# Nanobody mutations against a bacterial DUF6678 family protein

Target, a DUF6678 family protein: METLTLRRYQTDILRNSWICIIFCDPKQNMADLVSRNKARKISNQRNLVALANDTKWKEFFSETKQQGIWLEFKFIDVAEPTKSTQSWVPTGYYIESMEFAPELFVFIEWVRSDDKTLLEIAERIGLVFLSSDKKVTVYGYK

Starting nanobody (both chains are numbered sequentially): EVQLVESGGGVVQPGGSLRLSCVASRILVSEHIMAWYRQTPGNQRDWLATIRSDGRIGYADSVKGRFTVSRDNAKNTVYLQMNSLRPEDTALYYCRDRSTGYWGQGTLVTVSS

A model of the two together, with the target as the first chain:
């Protein structure tokens, strides 16, 4: 068994974007790359500064889900925020809901809630937030 | 200052029922996000149920179908009806005003045969 030879061959194949598409989930991988490039273009065009990464969002959504928090979502490519909902579910690096189409974390401009528990969670994780009279806003971009 | 006073805890046999009450002062429960939590020794407080000012209700999976949150705005009181109680429901139960962050003092529920 020539495991090193096979792994070297697989490594060379996978570095070719077309062959990586074949051995990976090509629709999923290409869609993610296209979407991340789109987010970068939109944020640059809007002069937005990225303030969160996938890891911080993953931790944030894990903790907020455990608290049953209703969130409004604003995405960088959508003019209006979503309605406040508890139906959101984090899956990998996507956020899903009955209230909006699935979207990558990298598209989250901000999330907002009238639940002050959001402030405690954002502060612990080290996300950038602003607290106003009735709402806490946690920023992916600002 | 906000005060939340829980009551209705006690000792109950497995399969039994209890109704907890949380009486609020200096806030209107009709205008705030009110929630129930429980805590066992050595563990963090676990969220159980939320009732929002607009009447929307959410439950943790662990209690869905057994526990019911409700409120009586005239009495400024939030309730937790607990049915089909199990020994693992033994805990200190807390009311929280999630709009201000204030906690009640807790009421002890013991489920024991």
């Amino acid at each position: 068994m020539e495991t090193l030879t096979l792994r070297r061959y697989q490594t060379d194949i996978l570095r070719n974007s077309w062959i990586c598409i074949i051995f990976c989930d090509p629709k999923q991988n290409m869609a993610d790359l296209v979407s991340r490039n789109k987010a970068r273009k939109i944020s640059n065009q809007r002069n937005l500064v990225a303030l969160a990464n996938d890891t911080k969002w993953k931790e944030f959504f894990s903790e907020t889900k455990q608290q049953g928090i209703w969130l409004e979502f604003k995405f960088i490519d959508v003019a209006e925020p979503t309605k406040s909902t508890q139906s959101w579910v984090p899956t990998g690096y996507y956020i899903e809901s009955m209230e909006f189409a699935p979207e990558l974390f990298v598209f989250i401009e901000w999330v907002r809630s009238d639940d002050k528990t959001l402030l405690e969670i954002a502060e612990r994780i080290g996300l950038v937030f602003l607290s106003s009279d009735k709402k806490v806003t946690v920023y992916g971009y600002k | 200052e906000v005060q939340l006073v829980e009551s209705g805890g006690g000792v109950v046999q497995p399969g039994g029922s209890l109704r907890l009450s949380c009486v609020a002062s200096r806030i209107l429960v009709s205008e705030h996000i009110m929630a129930w939590y429980r805590q066992t020794p050595g563990n963090q407080r676990d969220w159980l149920a939320t009732i929002r000012s607009d009447g929307r209700i959410g439950y943790a999976d662990s209690v869905k179908g057994r526990f019911t949150v409700s409120r009586d705005n005239a009495k400024n009181t939030v309730y937790l009806q607990m049915n089909s109680l199990r020994p693992e429901d033994t805990a200190l139960y807390y009311c929280r005003d999630r709009s201000t962050g204030y906690w009640g003092q807790g009421t002890l529920v013991t489920v024991s045969s």

Every structure and binding outcome here was computed, and none was measured.

## Trial 1: I33M and R56I

With I33M and R56I, predicted binding deteriorated sharply relative to the starting design, which remained the parent. In CDR1, I33 had packed against the target's D114 and D115. In CDR2, R56 had rested on the target's W70 and hydrogen-bonded to its S84 backbone. Isoleucine cannot make that side-chain bond, but the variant had no reliable pose, and neither mutation could be singled out.

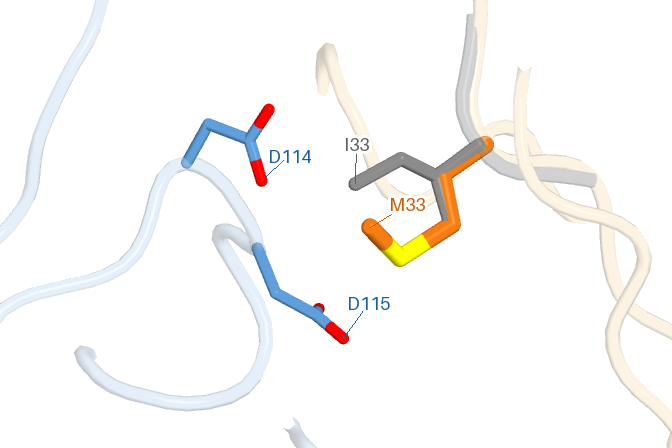
I33M beside the target's D114 and D115, with the old side chain in gray, the new one in orange and target residues in blue. In every panel, a dashed line is a polar contact in that particular model; the text counts only contacts that most of the models share.

## Trial 2: I57M and R96Y

Together, I57M and R96Y greatly lowered predicted affinity and left the binding mode unresolved. I57 in CDR2 had only grazed the target's W70, whereas R96 in CDR3 had made a hydrogen bond to the target's T117 and a salt bridge with its E120. Losing that charge was a plausible cause, though the pair did not isolate it.

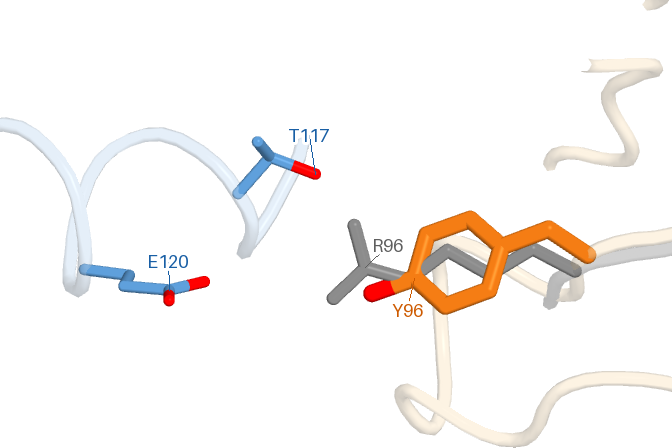
R96Y with the target's T117 and E120.

## Trial 3: R52I and R98K

The R52I and R98K variant gave a predicted affinity gain and became the parent. In CDR2, I52 still packed on the target's W70 but gave up the arginine's salt bridge with D114. In CDR3, K98 preserved what R98 had done: packing and a salt bridge with the target's D115, a hydrogen bond to the Q67 backbone, and a backbone-to-backbone bond with K116. Isoleucine may have suited the tryptophan ring better, but the contacts did not explain the gain or show which mutation supplied it.

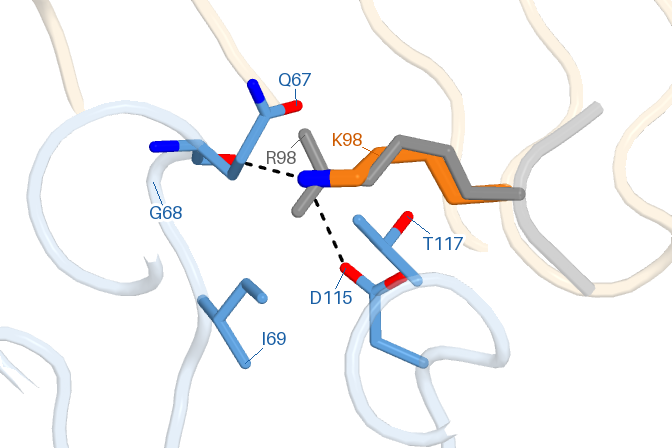
R98K with the target's Q67, G68, I69, D115 and T117.

## Trial 4: I33E

For I33E, modelled binding fell far below the parent's, and no dependable pose emerged. The binder's I33 had lain against the target's D114 and D115. Glutamate probably brought its negative charge too close to these aspartates, while also removing a hydrophobic packing surface.

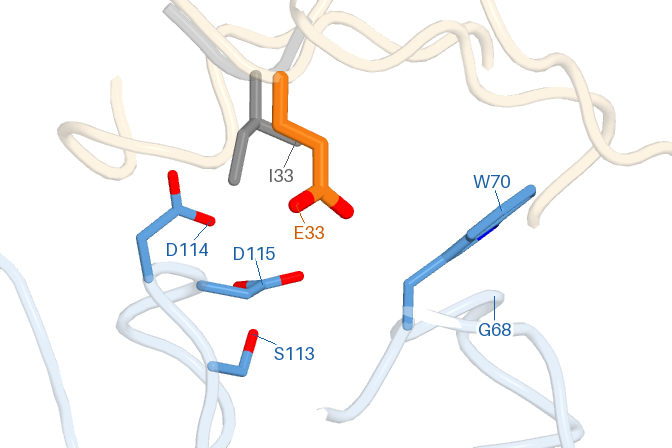
I33E with the target's G68, W70, S113, D114 and D115.

## Trial 5: T50I

Predicted binding deteriorated severely with T50I. In this parent, T50 of CDR2 made only glancing contact with the target's Q67, G68 and W70, yet the variant could not be placed with confidence. Isoleucine keeps threonine's branching but is larger and has no hydroxyl, so either crowding or lost polarity could have mattered.

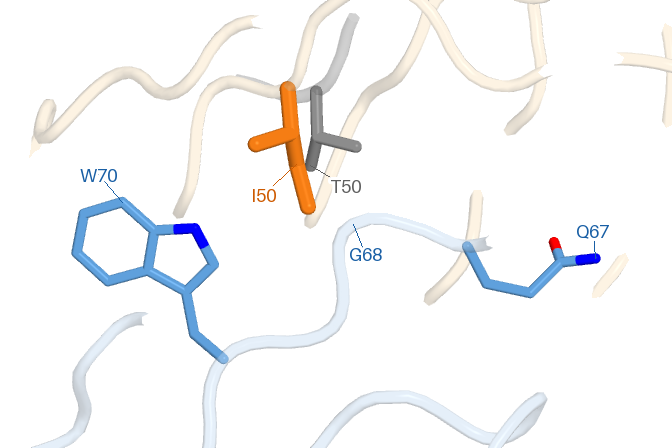
T50I with the target's Q67, G68 and W70.

## Trial 6: T50Y

T50Y lowered computed affinity by a wide margin, again without a trustworthy pose. Tyrosine offered a hydroxyl, but at the far end of a bulky ring. Taken with T50I, this suggested that the space beside the target's Q67, G68 and W70 suited a small polar residue.

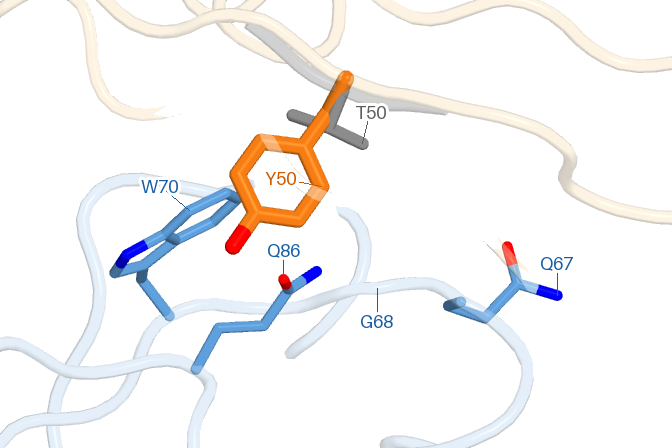
T50Y laid onto the parent's pose, with the target's Q67, G68, W70 and Q86.

## Trial 7: R56P and S99D

The R56P and S99D variant showed a large predicted affinity loss and no settled binding mode. R56 had packed on the target's W70 and bonded to the S84 backbone, while S99 in CDR3 had only brushed the target's D114 and K116. Proline could have distorted CDR2, and the new aspartate could have been repelled by D114. This trial could not separate those explanations.

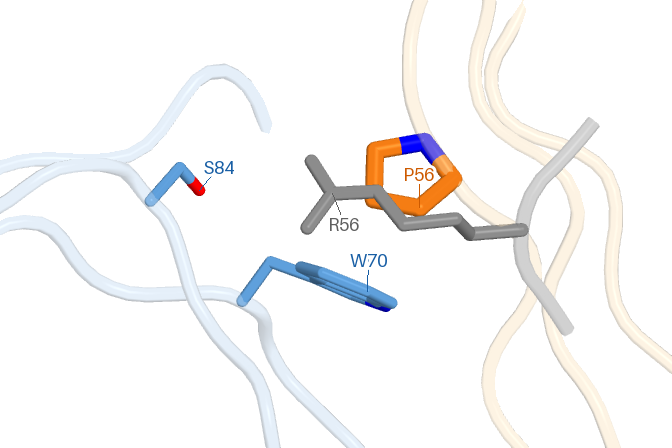
R56P with the target's W70 and S84.

## Trial 8: R56Y and I57S

With R56Y and I57S, binding was modelled as weaker than the parent's. Y56 kept the packing on the target's W70 but lost the hydrogen bond to the S84 backbone. S57, like the isoleucine before it, just reached W70. An aromatic partner for the tryptophan was thus no guarantee of improvement, although either mutation might have caused the decline.

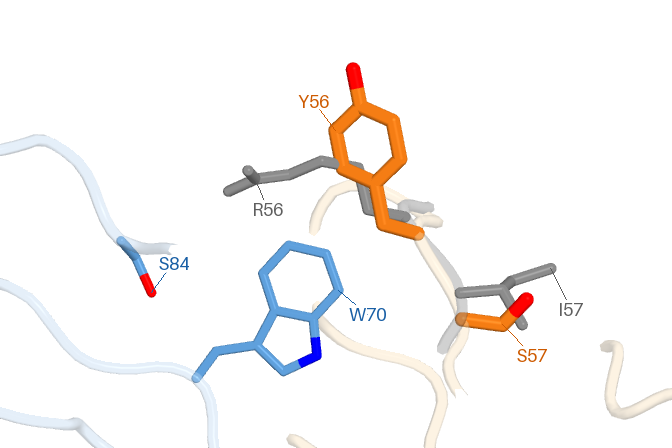
R56Y and I57S with the target's W70 and S84.

## Trial 9: R56D

Predicted binding improved with R56D, and this variant became the parent. D56 packed on the target's W70 and, like Y56, made no bond to the S84 backbone. That bond was therefore dispensable, and its loss was an unconvincing explanation for the previous result. A short, negatively charged side chain may have suited this spot better, but no new contact from D56 accounted for the gain.

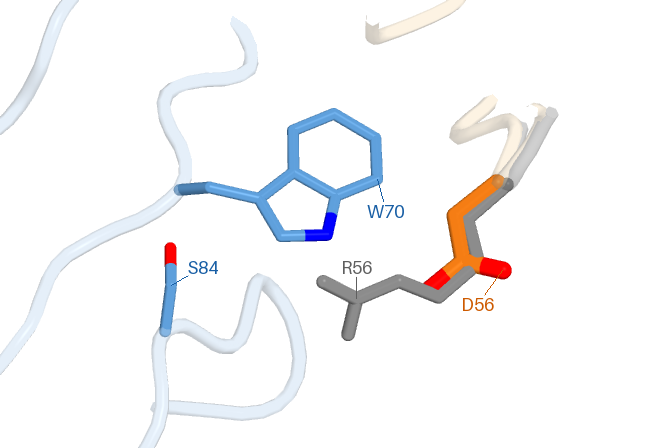
R56D with the target's W70 and S84.

## Trial 10: H32N

H32N left predicted affinity about the same and was not carried forward. Neither histidine nor asparagine at this CDR1 position contacted the target consistently, which probably explained why it tolerated the exchange despite being next to the binder's I33.

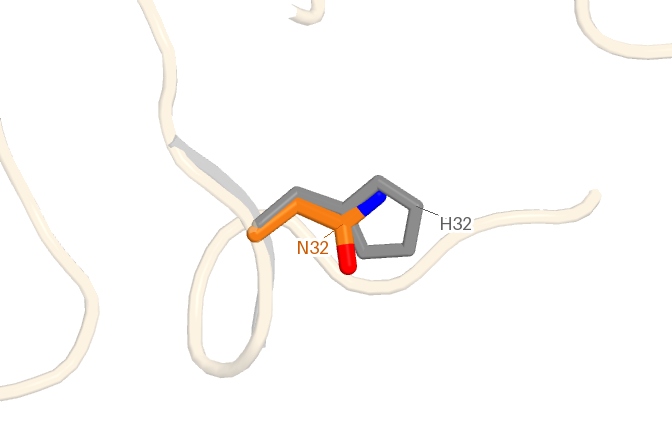
H32N, with no target residue close enough to be drawn.

## Trial 11: T50I and R96N

The T50I and R96N variant suffered a steep predicted affinity loss and had no reliable pose. In the current parent, T50 hydrogen-bonded to the target's G68 backbone and packed on W70, while R96 still engaged the target's T117 and E120. The mutations removed both the threonine hydroxyl and the arginine charge. T50I had already been very damaging alone in an earlier parent, so this result said little about R96N.

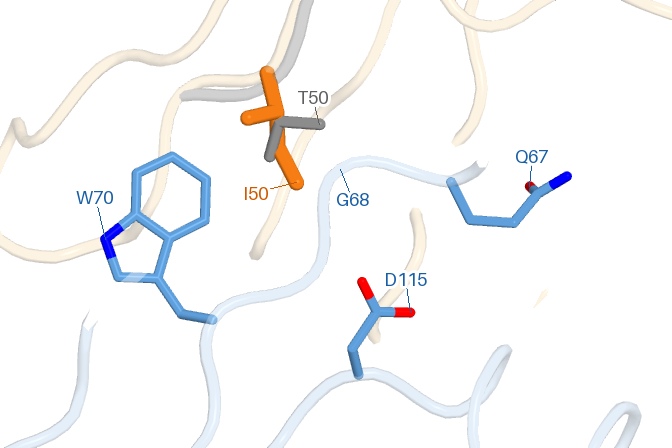
T50I laid onto the parent's pose, with the target's Q67, G68, W70 and D115.

## Trial 12: D56P

For D56P, computed binding came out far weaker than the parent's, with the pose left uncertain. D56 had packed on the target's W70. Proline restricts the backbone and lacks an amide hydrogen, so it may have disrupted the CDR2 turn facing that ring. This also suggested that proline could have been enough to cause the loss in trial 7.

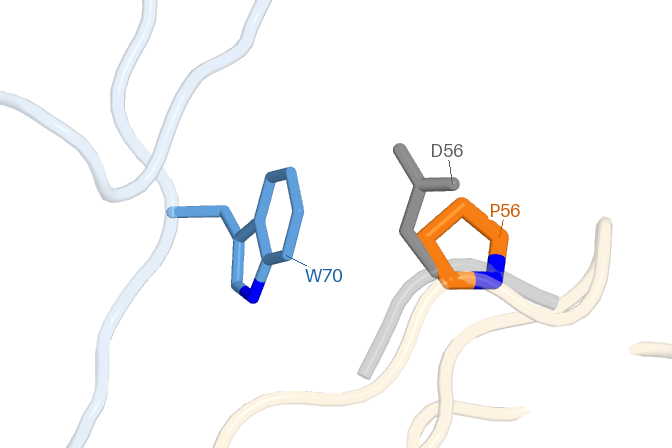
D56P with the target's W70.

## Trial 13: I33A and D56L

Predicted binding deteriorated greatly with I33A and D56L, and no convincing complex formed in the model. Alanine removed most of the side chain that had packed on the target's D114 and D115, while leucine replaced the aspartate beside its W70. The pairing resembled trial 1, with I33 replaced and an aliphatic residue at binder position 56, and again the effects could not be separated.

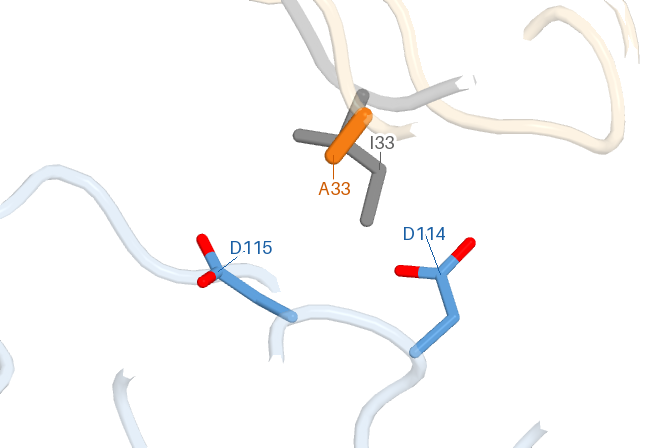
I33A with the target's D114 and D115.

## Trial 14: R96N

R96N alone lowered predicted affinity, though less drastically than when paired with T50I. Where R96 had bonded to the target's T117 and formed a salt bridge with E120, the shorter, neutral N96 made no lasting contact. The binder's T50 also lost its hydrogen bond to the target's G68 backbone. Arginine's reach and charge therefore seemed to help seat the wider interface.

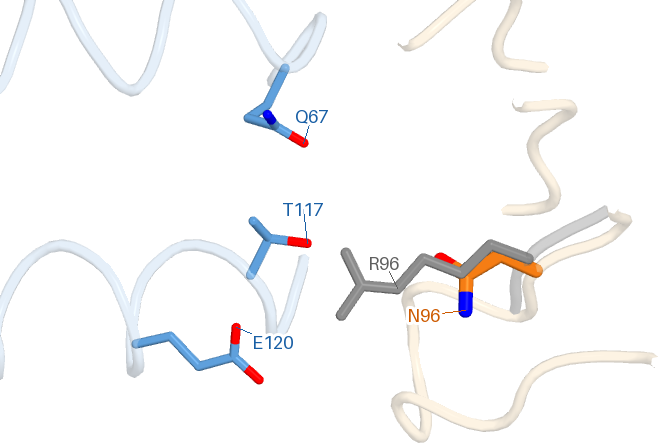
R96N with the target's Q67, T117 and E120.

## Trial 15: G58A and T100D

The G58A and T100D variant gave a predicted affinity gain and became the parent. In CDR2, G58 had scarcely reached the target's W70 and Q86, whereas A58 packed against both. In CDR3, T100 had brushed the target's K116, and D100 made no persistent contact. The added methyl group filling a small gap was the more visible explanation, but a longer-range attraction between D100 and K116 could not be excluded.

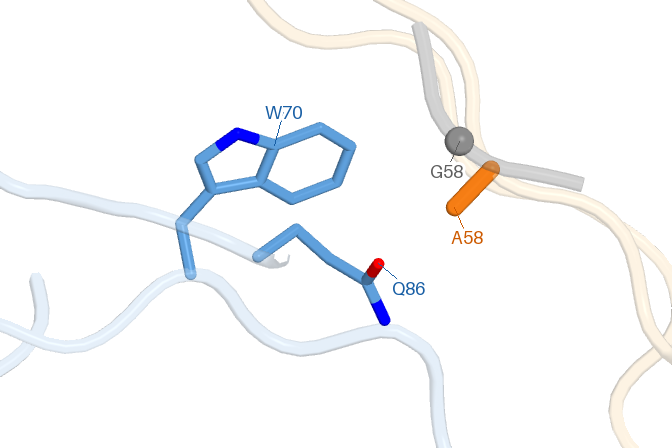
G58A with the target's W70 and Q86.

## Trial 16: K98D

For K98D, modelled binding dropped far below the parent's, and no pose could be trusted. K98 had packed on the target's D115 and formed a salt bridge with it, besides hydrogen-bonding to the backbone at Q67, G68 and K116. Aspartate reversed the charge beside D115 and could not donate side-chain hydrogen bonds. Since arginine and lysine had both been accommodated, a long, positive side chain appeared to be what this site needed.

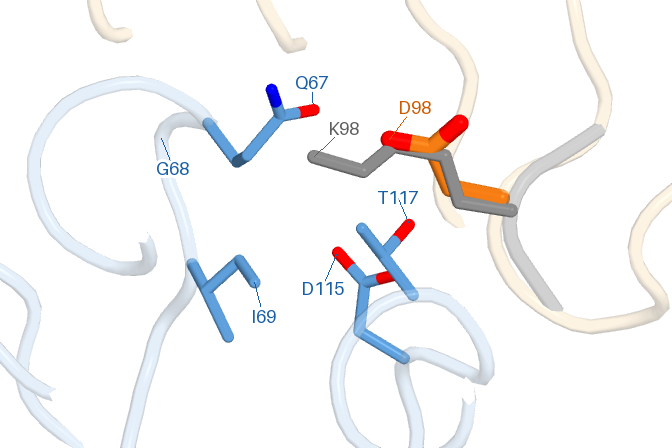
K98D laid onto the parent's pose, with the target's Q67, G68, I69, D115 and T117.

## The final design and what the target favors

The best design came from trial 15 and carried R52I, R56D, G58A, R98K and T100D. It was predicted to bind far better than the starting nanobody, with a confidently modelled interface.

Final sequence: EVQLVESGGGVVQPGGSLRLSCVASRILVSEHIMAWYRQTPGNQRDWLATIISDGDIAYADSVKGRFTVSRDNAKNTVYLQMNSLRPEDTALYYCRDKSDGYWGQGTLVTVSS

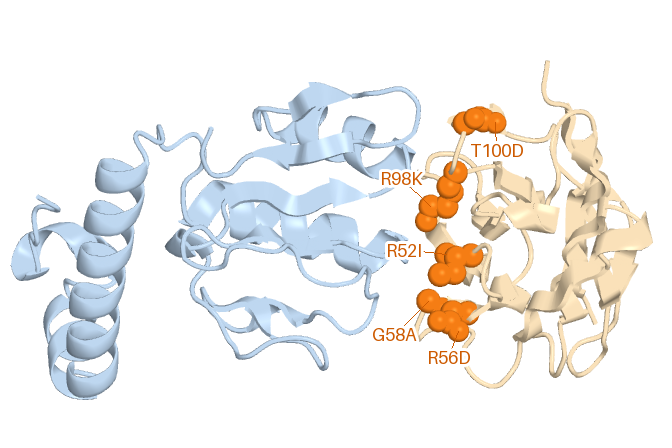
The whole final complex, with the target in pale blue, the binder in pale orange and the side chains that differ from the start as orange spheres.

The predictions favored long, positive side chains in CDR3: arginine at 96 for the target's T117 and E120, and lysine or arginine at 98 for its D115 and the backbone around Q67. In CDR1, they favored keeping I33 against the target's D114 and D115, although only the glutamate replacement was tested alone.

Around the target's W70, they favored compact CDR2 residues: threonine at 50, whose hydroxyl could reach the G68 backbone, isoleucine at 52, aspartate at 56 and alanine at 58. Of the mutations behind these, only R56D was shown to help by itself. The framework's Y37 and W47, never varied, completed the interface, with Y37 bonding to the target's Q67 and W47 lying across Q66 to G68.

The predictions argued against an acidic residue at binder position 33 or 98, a larger side chain at 50, proline at 56 and a neutral replacement for R96.